# Tuning a nanobody against a Streptomyces excisionase

The target is an excisionase family DNA binding protein from Streptomyces, or possibly one domain of it. The binding site covers helical surfaces and a neighboring loop near the C-terminus.

Target sequence: MSACLLSIPTVAAALDVDRRTVYRFIAAGDLSVVDLRTGPGRSRVRVPAASLDEFLSRRAVVMPTTRR

Starting nanobody: QVQLQESGGGLVQAGGSLRLTCALSERSDRMIYLGWFRQPPGKEREFVASLWPRVGFKHYTDSVKGRFTISRDNAENTLYLQMNSLKTEDTAVYYCAAFVKIPGSPDTFSVYWGQGTQVTVSS

Modelled complex:
């Protein structure tokens, strides 16, 4: 039932980039997040799996196939 | 250049099962994302399932959860979609896709598509 939520280190590993690059994507608004913080204090940012799938699709360059 | 070729489609009655296979021309551990998409008659291509090789997690669209399973071979050249409890609304052309990083460009990715395999579910 629950959406699959990914930690920032997991997203970095999945995309094969460093965490600073992931934060840059978030700051630019390119990668959607949820914040699991329930009060003052430490932020617990997560990325829904669906948001990561959509993000990847938007940044992909379509490569030629035999039908080009 | 990565080449993909789907197989295993066909005609099946509702409630039945099919296993789709996607042959890759390169090792799947070079890919950051492997996915199955489908295009139902008269509709746009839609996401079905993904597998993220570097971290090993999988994601499915809600309508196929519990019925479809994405997986890959230990040889890392083959992607599968096991489709159980098929419904008429699963009728579509199914495509596999592979995403890889573009060398020297951490912010963009290349996507390669297969040609598609027809799945038809009759009642």
């Amino acid at each position: 039932m629950s959406a699959c939520l990914l930690s920032i280190p997991t997203v970095a590993a999945a995309l094969d980039v460093d965490r600073r690059t992931v934060y840059r994507f978030i700051a630019a608004g390119d990668l959607s997040v949820v914040d699991l913080r329930t009060g003052p204090g430490r932020s617990r940012v997560r990325v829904p799996a669906a948001s990561l799938d959509e993000f990847l699709s938007r940044r992909a360059v379509v490569m030629p196939t035999t039908r080009r | 250049q990565v080449q993909l070729q789907e197989s295993g489609g066909g005609l099946v009655q509702a409630g039945g099962s099919l296993r789709l296979t996607c042959a890759l021309s390169e090792r799947s551990d070079r890919m950051i994302y492997l996915g199955w998409f489908r295009q139902p008659p008269g509709k746009e291509r839609e996401f079905v399932a993904s597998l993220w090789p570097r971290v090993g997690f999988k994601h499915y669209t809600d309508s196929v959860k519990g019925r479809f399973t994405i997986s890959r071979d230990n040889a890392e050249n083959t992607l599968y979609l096991q489709m159980n409890s098929l419904k008429t609304e699963d009728t579509a052309v199914y495509y596999c896709a592979a995403f890889v990083k573009i060398p020297g460009s951490p912010d963009t990715f290349s996507v390669y598509w297969g040609q598609g395999t027809q799945v038809t579910v009759s009642s």

Numbering runs sequentially along each chain, without an antibody scheme. The nanobody's binding loops, CDR1, CDR2 and CDR3, gather around target Leu15, Asp53 and Leu56, and CDR3 also pairs its backbone with the stretch from target Arg59 to Met63.

Each variant is built on the best design so far, the incumbent, and compared with it. All structures and outcomes are computed, with no experiment to confirm them.

## Methionine in place of Val111

Should this CDR3 methionine be adopted, the target is predicted to be held more weakly. Val111 rests against target Ala60 and Val62 while its backbone pairs with Val61 and Met63. The variant has no reliable pose, but a longer side chain may disturb that pairing. Valine stays.

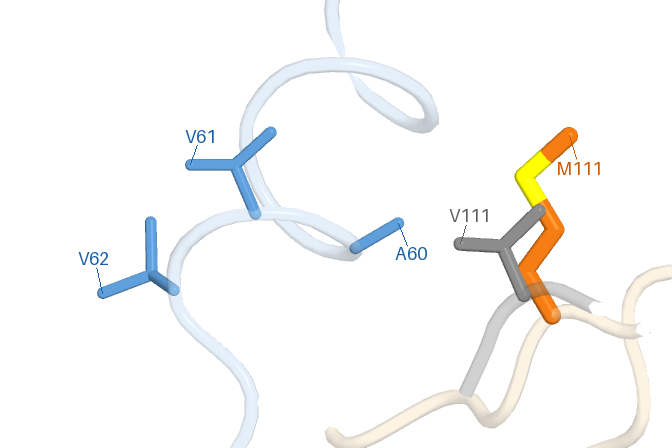
Methionine (orange) replaces Val111 (gray) beside target Ala60, Val61 and Val62 (blue). Here and below, any dashes link polar atoms that lie close in one sampled model; the discussion ignores those that don't recur across predictions.

## Valine in place of Pro53

The predicted effect of this CDR2 valine is an increase in binding, and the variant becomes the incumbent. Neither side chain steadily touches the target. Elsewhere, binder Lys101 gains a hydrogen bond to the backbone of target Leu15, and binder Val55 leaves target Thr10. Removing a rigid proline may let the loop settle, though the contacts offer no clear explanation.

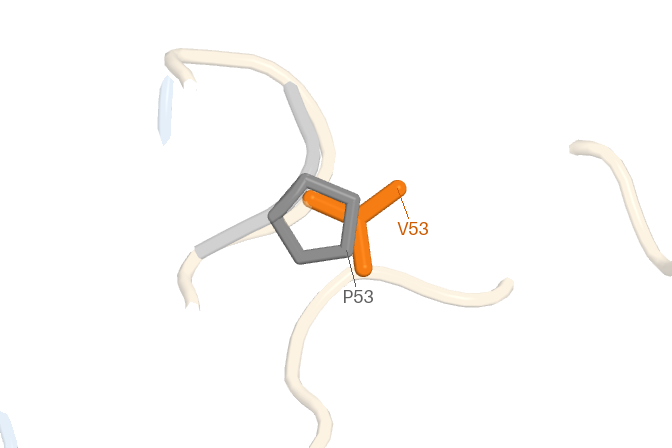
Valine replaces Pro53, with no target residue close enough to draw.

## Leucine in place of Phe99

Between the incumbent and this leucine variant, the better predicted binder is the incumbent, by far. Phe99, in CDR3, lies against target Leu56 and Ala60. The variant cannot be placed with confidence; leucine, although hydrophobic, probably covers that patch less well than a broad ring.

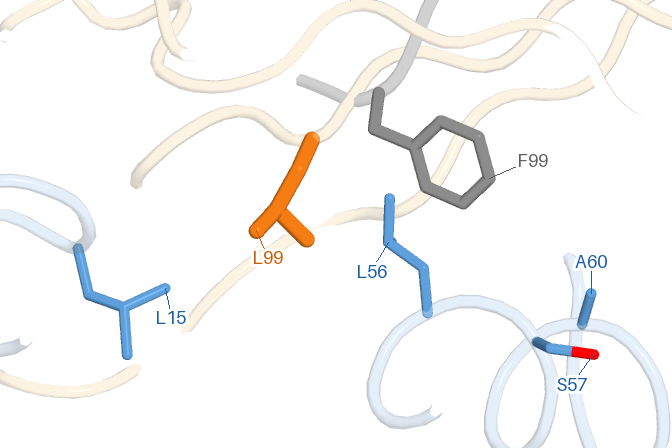
Leucine replaces Phe99 near target Leu15, Leu56, Ser57 and Ala60.

## Tyrosine in place of Val55, leucine in place of Phe57

With both CDR2 mutations, modelled binding is far worse than the incumbent's. Val55 fits against target Ala13 and Ala14, and Phe57 against target Leu6 and Ala49. No dependable pose emerges. Tyrosine could crowd the helix or leucine could leave a gap, but the effects cannot be separated.

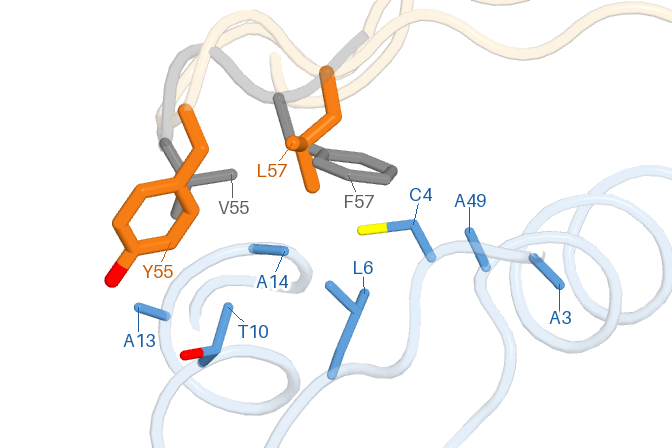
Tyrosine replaces Val55 and leucine replaces Phe57 near target Leu6, Ala13, Ala14 and Ala49.

## Methionine in place of Phe109, isoleucine in place of Val111

This CDR3 variant is predicted to be a much worse binder than the incumbent. Phe109 nestles against target Phe55, Leu56 and Arg59, and both mutated positions form backbone hydrogen bonds to the target. The new arrangement is uncertain, and either the lost ring or the added bulk at 111 could be responsible.

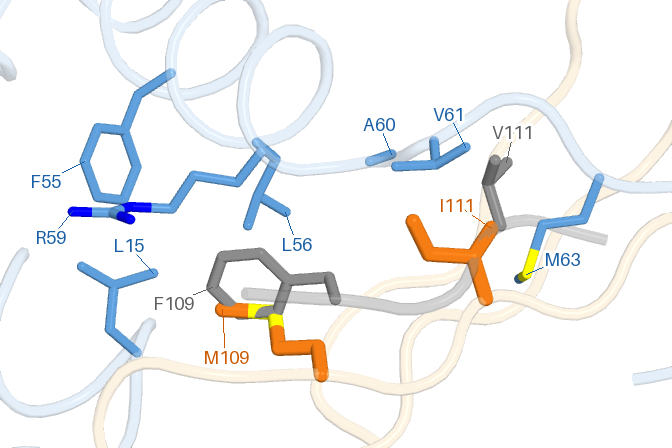
Methionine replaces Phe109 and isoleucine replaces Val111 near target Phe55, Leu56, Arg59 and Val61.

## Valine in place of Asp107

Grafting this valine onto CDR3 leaves the predicted grip about the same, so aspartate stays. The salt bridge to target Arg59 disappears, but valine keeps the backbone hydrogen bond to it and touches target Val17 as well as Phe25. Binder Ile32 and Lys101 lose contact with target Leu15. New hydrophobic packing may offset the losses.

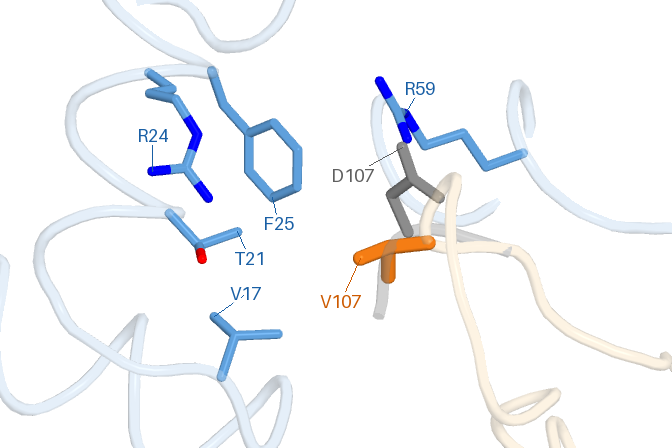
Valine replaces Asp107 near target Val17, Phe25 and Arg59.

## Valine in place of Phe99

Should valine take this position, the target is expected to be held far more weakly. It still reaches target Leu56 but no longer Ala60, and binder Phe57 and His59 also lose some packing. As with leucine, a smaller side chain seems unable to fill the ring's space.

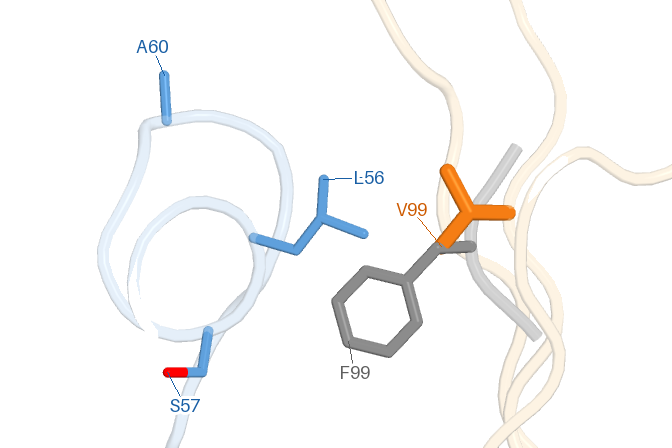
Valine replaces Phe99 near target Leu56, Ser57 and Ala60.

## Isoleucine in place of Val55, threonine in place of Lys58

The computed change in binding for this CDR2 pair is negligible, and neither mutation is kept. Isoleucine covers target Ala13 and Ala14 as valine does, while position 58 has no steady contact either way. Binder Phe109 trades target Arg59 for Ala60 at no apparent net cost.

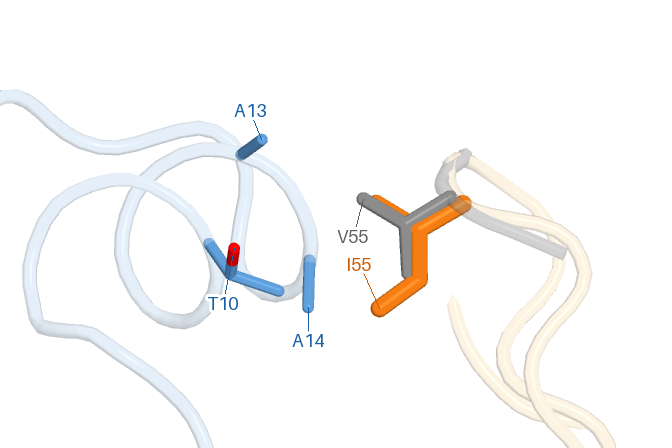
Isoleucine replaces Val55 near target Thr10, Ala13 and Ala14.

## Lysine in place of Arg54

Of the incumbent and this CDR2 lysine variant, neither is the clearly better predicted binder. Arg54 forms a salt bridge with target Asp16, whereas lysine only grazes Ala13, Ala14 and Asp16. The bridge appears dispensable, at least while the positive charge remains. Arginine stays.

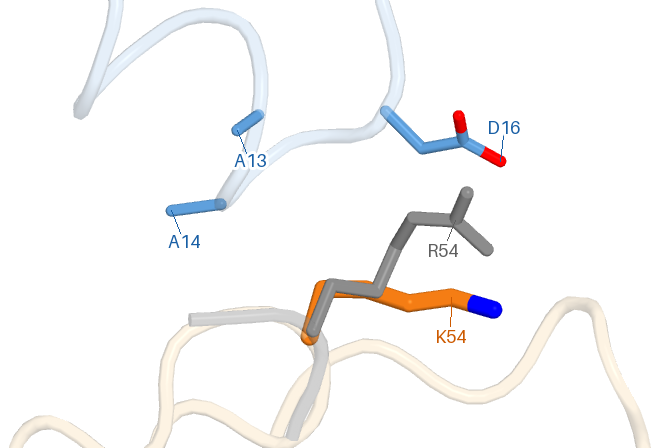
Lysine replaces Arg54 near target Ala13, Ala14 and Asp16.

## Threonine in place of Lys58

With this threonine alone, the target is predicted to be engaged about as well as by the incumbent. Neither residue makes a lasting contact, which fits the neutral result. Lysine remains.

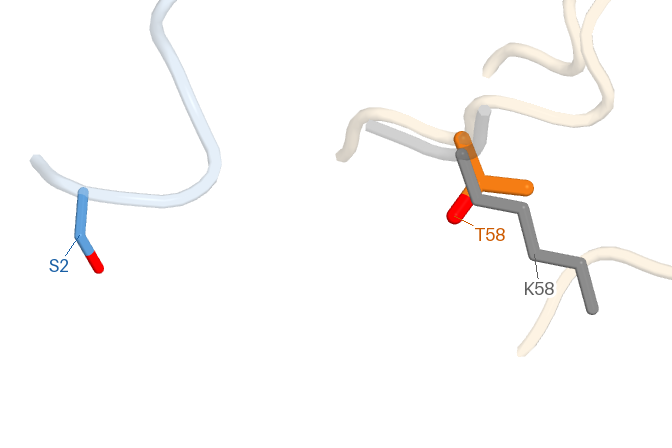
Threonine replaces Lys58, with target Ser2 drawn.

## Tyrosine in place of Phe99, arginine in place of Phe109

This variant is a far worse binder than the incumbent in the predictions, with no trustworthy pose. Both phenylalanines press on target Leu56. Burying a hydroxyl or a charge against that nonpolar surface is probably costly, though neither mutation is tested alone.

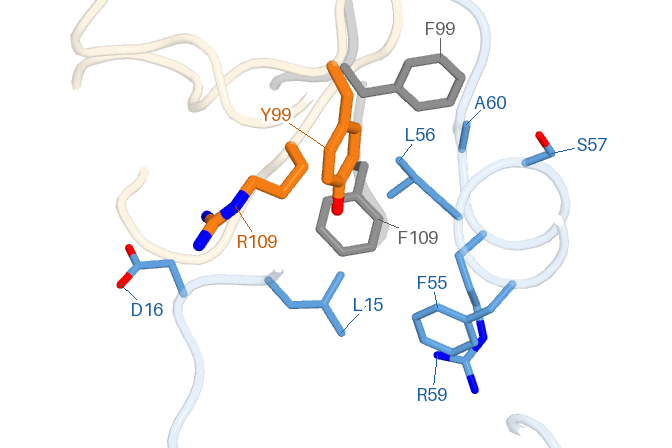
Tyrosine replaces Phe99 and arginine replaces Phe109, laid onto the incumbent's pose near target Leu15, Phe55, Leu56 and Ala60.

## Methionine in place of Ile32, valine in place of Tyr33

Adding this CDR1 pair to the incumbent greatly loosens its modelled grip. Ile32 touches target Leu15, and Tyr33 spans target Asp53 and Leu56. Valine may be too short to do the same, but with two mutations and an unresolved pose, the cause stays open.

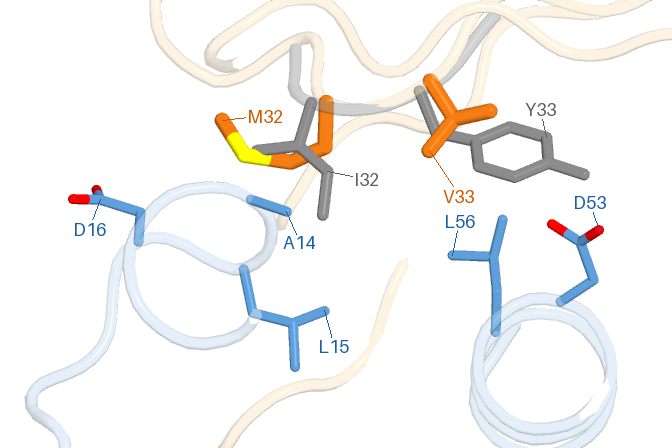
Methionine replaces Ile32 and valine replaces Tyr33 near target Leu15, Asp53 and Leu56.

## Tyrosine in place of Ser50, leucine in place of Tyr112

Should both mutations be adopted, the predicted hold becomes much weaker. Ser50, in CDR2, just brushes target Asp53, while Tyr112, in CDR3, leans on target Met63. The variant finds no convincing placement. A large ring may not fit at 50, and losing one at 112 may also matter.

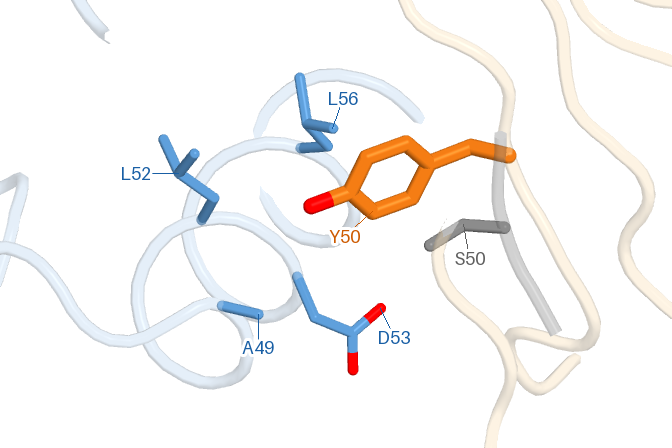
Tyrosine replaces Ser50 near target Ala49, Leu52, Asp53 and Leu56.

## Phenylalanine in place of Tyr33, serine in place of Asp107

The predicted change for this pair is a decrease in binding. Phenylalanine, lacking tyrosine's hydroxyl, keeps target Leu56 but loses Asp53. Serine still touches target Phe25 and turns the salt bridge with Arg59 into a hydrogen bond. Since 107 tolerates valine, suspicion leans toward position 33, without proof.

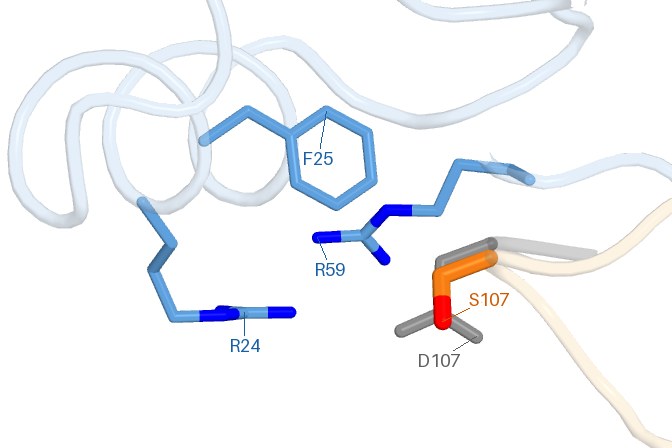
Serine replaces Asp107 near target Arg24, Phe25 and Arg59.

## Lysine in place of Ser50

Between the incumbent and this lysine variant, predicted binding strongly favors the incumbent. Serine lies at the edge of target Asp53, so a positive charge looks attractive, yet the variant has no reliable pose. Binder Phe47, Trp52 and His59 gather around that aspartate too, perhaps leaving little room.

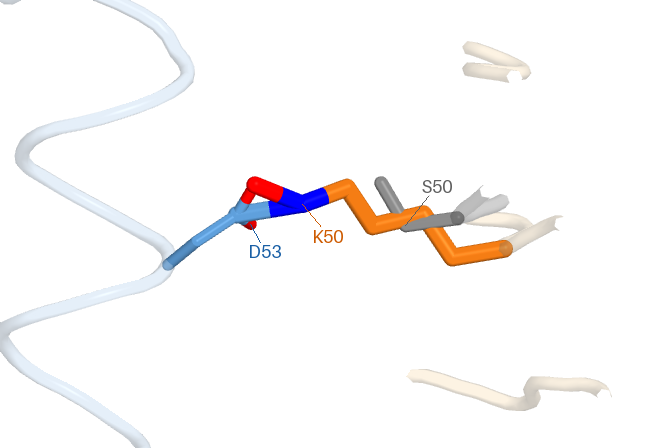
Lysine replaces Ser50 beside target Asp53.

## Leucine in place of Phe109

With leucine here, the target is predicted to be engaged far less well. The backbone hydrogen bonds to target Arg59 and Val61 survive, as does contact with Leu56, but packing against Phe55 and Arg59 goes. This single mutation suggests that backbone pairing cannot make up for the ring.

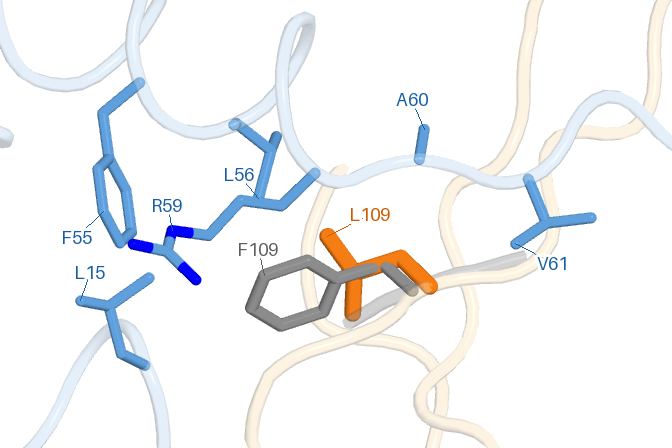
Leucine replaces Phe109 near target Phe55, Leu56, Arg59 and Val61.

## Lysine in place of Ser110, alanine in place of Val111

This CDR3 variant is a better predicted binder and becomes the incumbent. Lysine lies against target Met63, as serine does. Alanine gives up packing with target Ala60 and Val62 but preserves the backbone bonds to Val61 and Met63.

Elsewhere, binder Ile32, Lys101 and Phe109 gain packing with target Leu56, Val17 and Ala60 respectively, while the last two lose hydrogen bonds to the target's backbone. The loop may be reseating more snugly, but neither mutation can claim the credit alone.

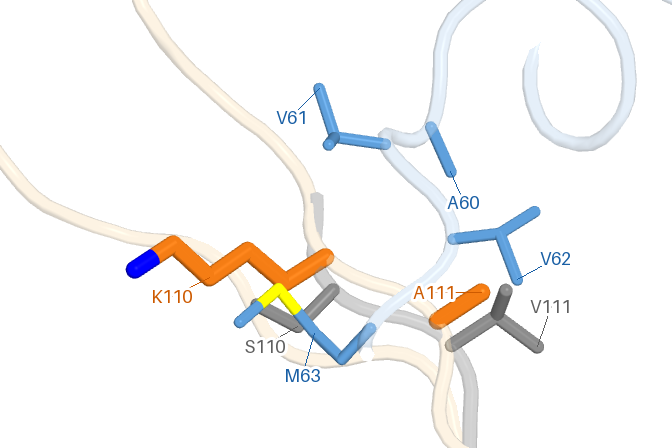
Lysine replaces Ser110 and alanine replaces Val111 along target Ala60, Val61, Val62 and Met63.

## Lysine in place of Ser50, on the new incumbent

Grafting this lysine onto the updated design sharply loosens its predicted grip. A salt bridge to target Asp53 does form, replacing serine's hydrogen bond. However, binder Phe47, Trp52 and Phe57 lose contact with target Asp53, Leu15 and Ala49 respectively. Despite some new packing elsewhere, the long side chain seems to cost more by displacing its neighbors than its charge earns.

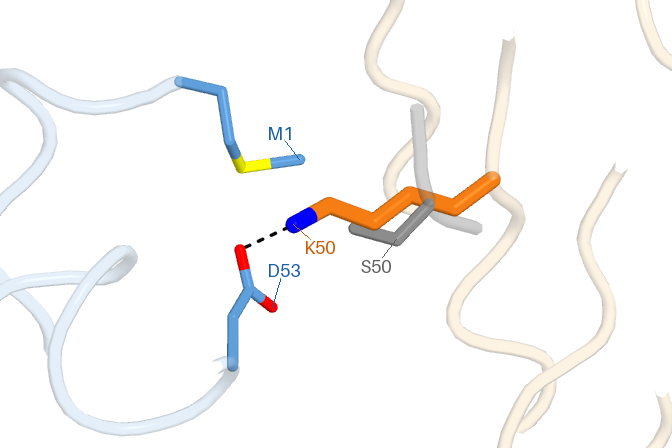
Lysine replaces Ser50 near target Met1 and Asp53.

## Arginine in place of Tyr33

Should this CDR1 arginine be adopted, the target is predicted to be held more tightly, so it is kept. In the incumbent, tyrosine touches only target Leu56. Arginine retains that contact, forms a salt bridge with Asp53, and hydrogen bonds to target Ser57 and the Asp53 backbone. Binder Phe109 also gains target Val17 and Phe25. Arginine's nonpolar stem and charged tip appear well matched to this boundary between greasy and acidic surfaces.

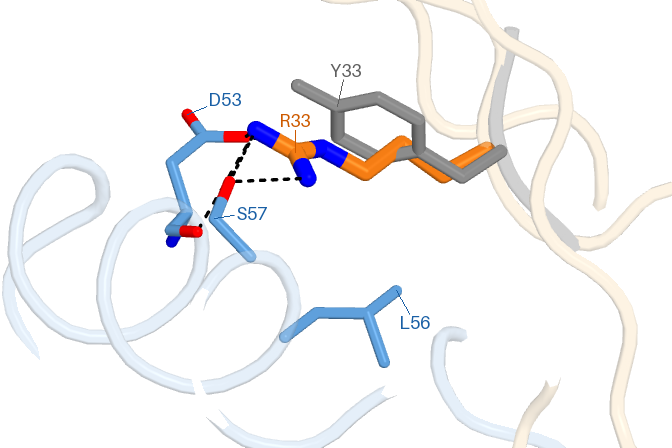
Arginine replaces Tyr33 near target Asp53, Leu56 and Ser57.

## The resulting design

The best design carries arginine in place of Tyr33, valine in place of Pro53, lysine in place of Ser110 and alanine in place of Val111. Its predicted binding is far better than the starting nanobody's, and its interface is modelled with confidence.

Final nanobody: QVQLQESGGGLVQAGGSLRLTCALSERSDRMIRLGWFRQPPGKEREFVASLWVRVGFKHYTDSVKGRFTISRDNAENTLYLQMNSLKTEDTAVYYCAAFVKIPGSPDTFKAYWGQGTQVTVSS

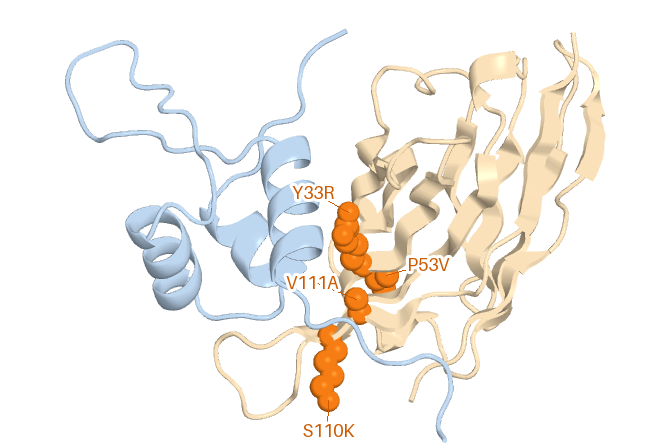
The final complex shows the target in pale blue and the binder in pale orange, with mutated side chains as orange spheres.

## What this target wants from a binder

The predictions favor phenylalanine at binder positions 99 and 109, covering the hydrophobic patch around target Leu56 and Ala60 alongside binder Ile32 and Trp52. Every variant replacing either phenylalanine fares far worse.

Around target Asp53, they favor hydrogen bonds from binder Ser50, Trp52 and His59, with a positive charge supplied by arginine at 33. Placement matters: lysine at 50 can reach the same aspartate yet greatly weakens predicted binding, so that position seems best kept small.

Along target Val61 to Met63, they favor backbone pairing, with binder Lys110 and Ala111 the best combination tried. Valine is preferred over proline at binder position 53, while 54, 58 and 107 tolerate the substitutions tested alone. The changes to avoid are smaller aliphatic residues at 99 or 109 and added bulk at 50 or 111.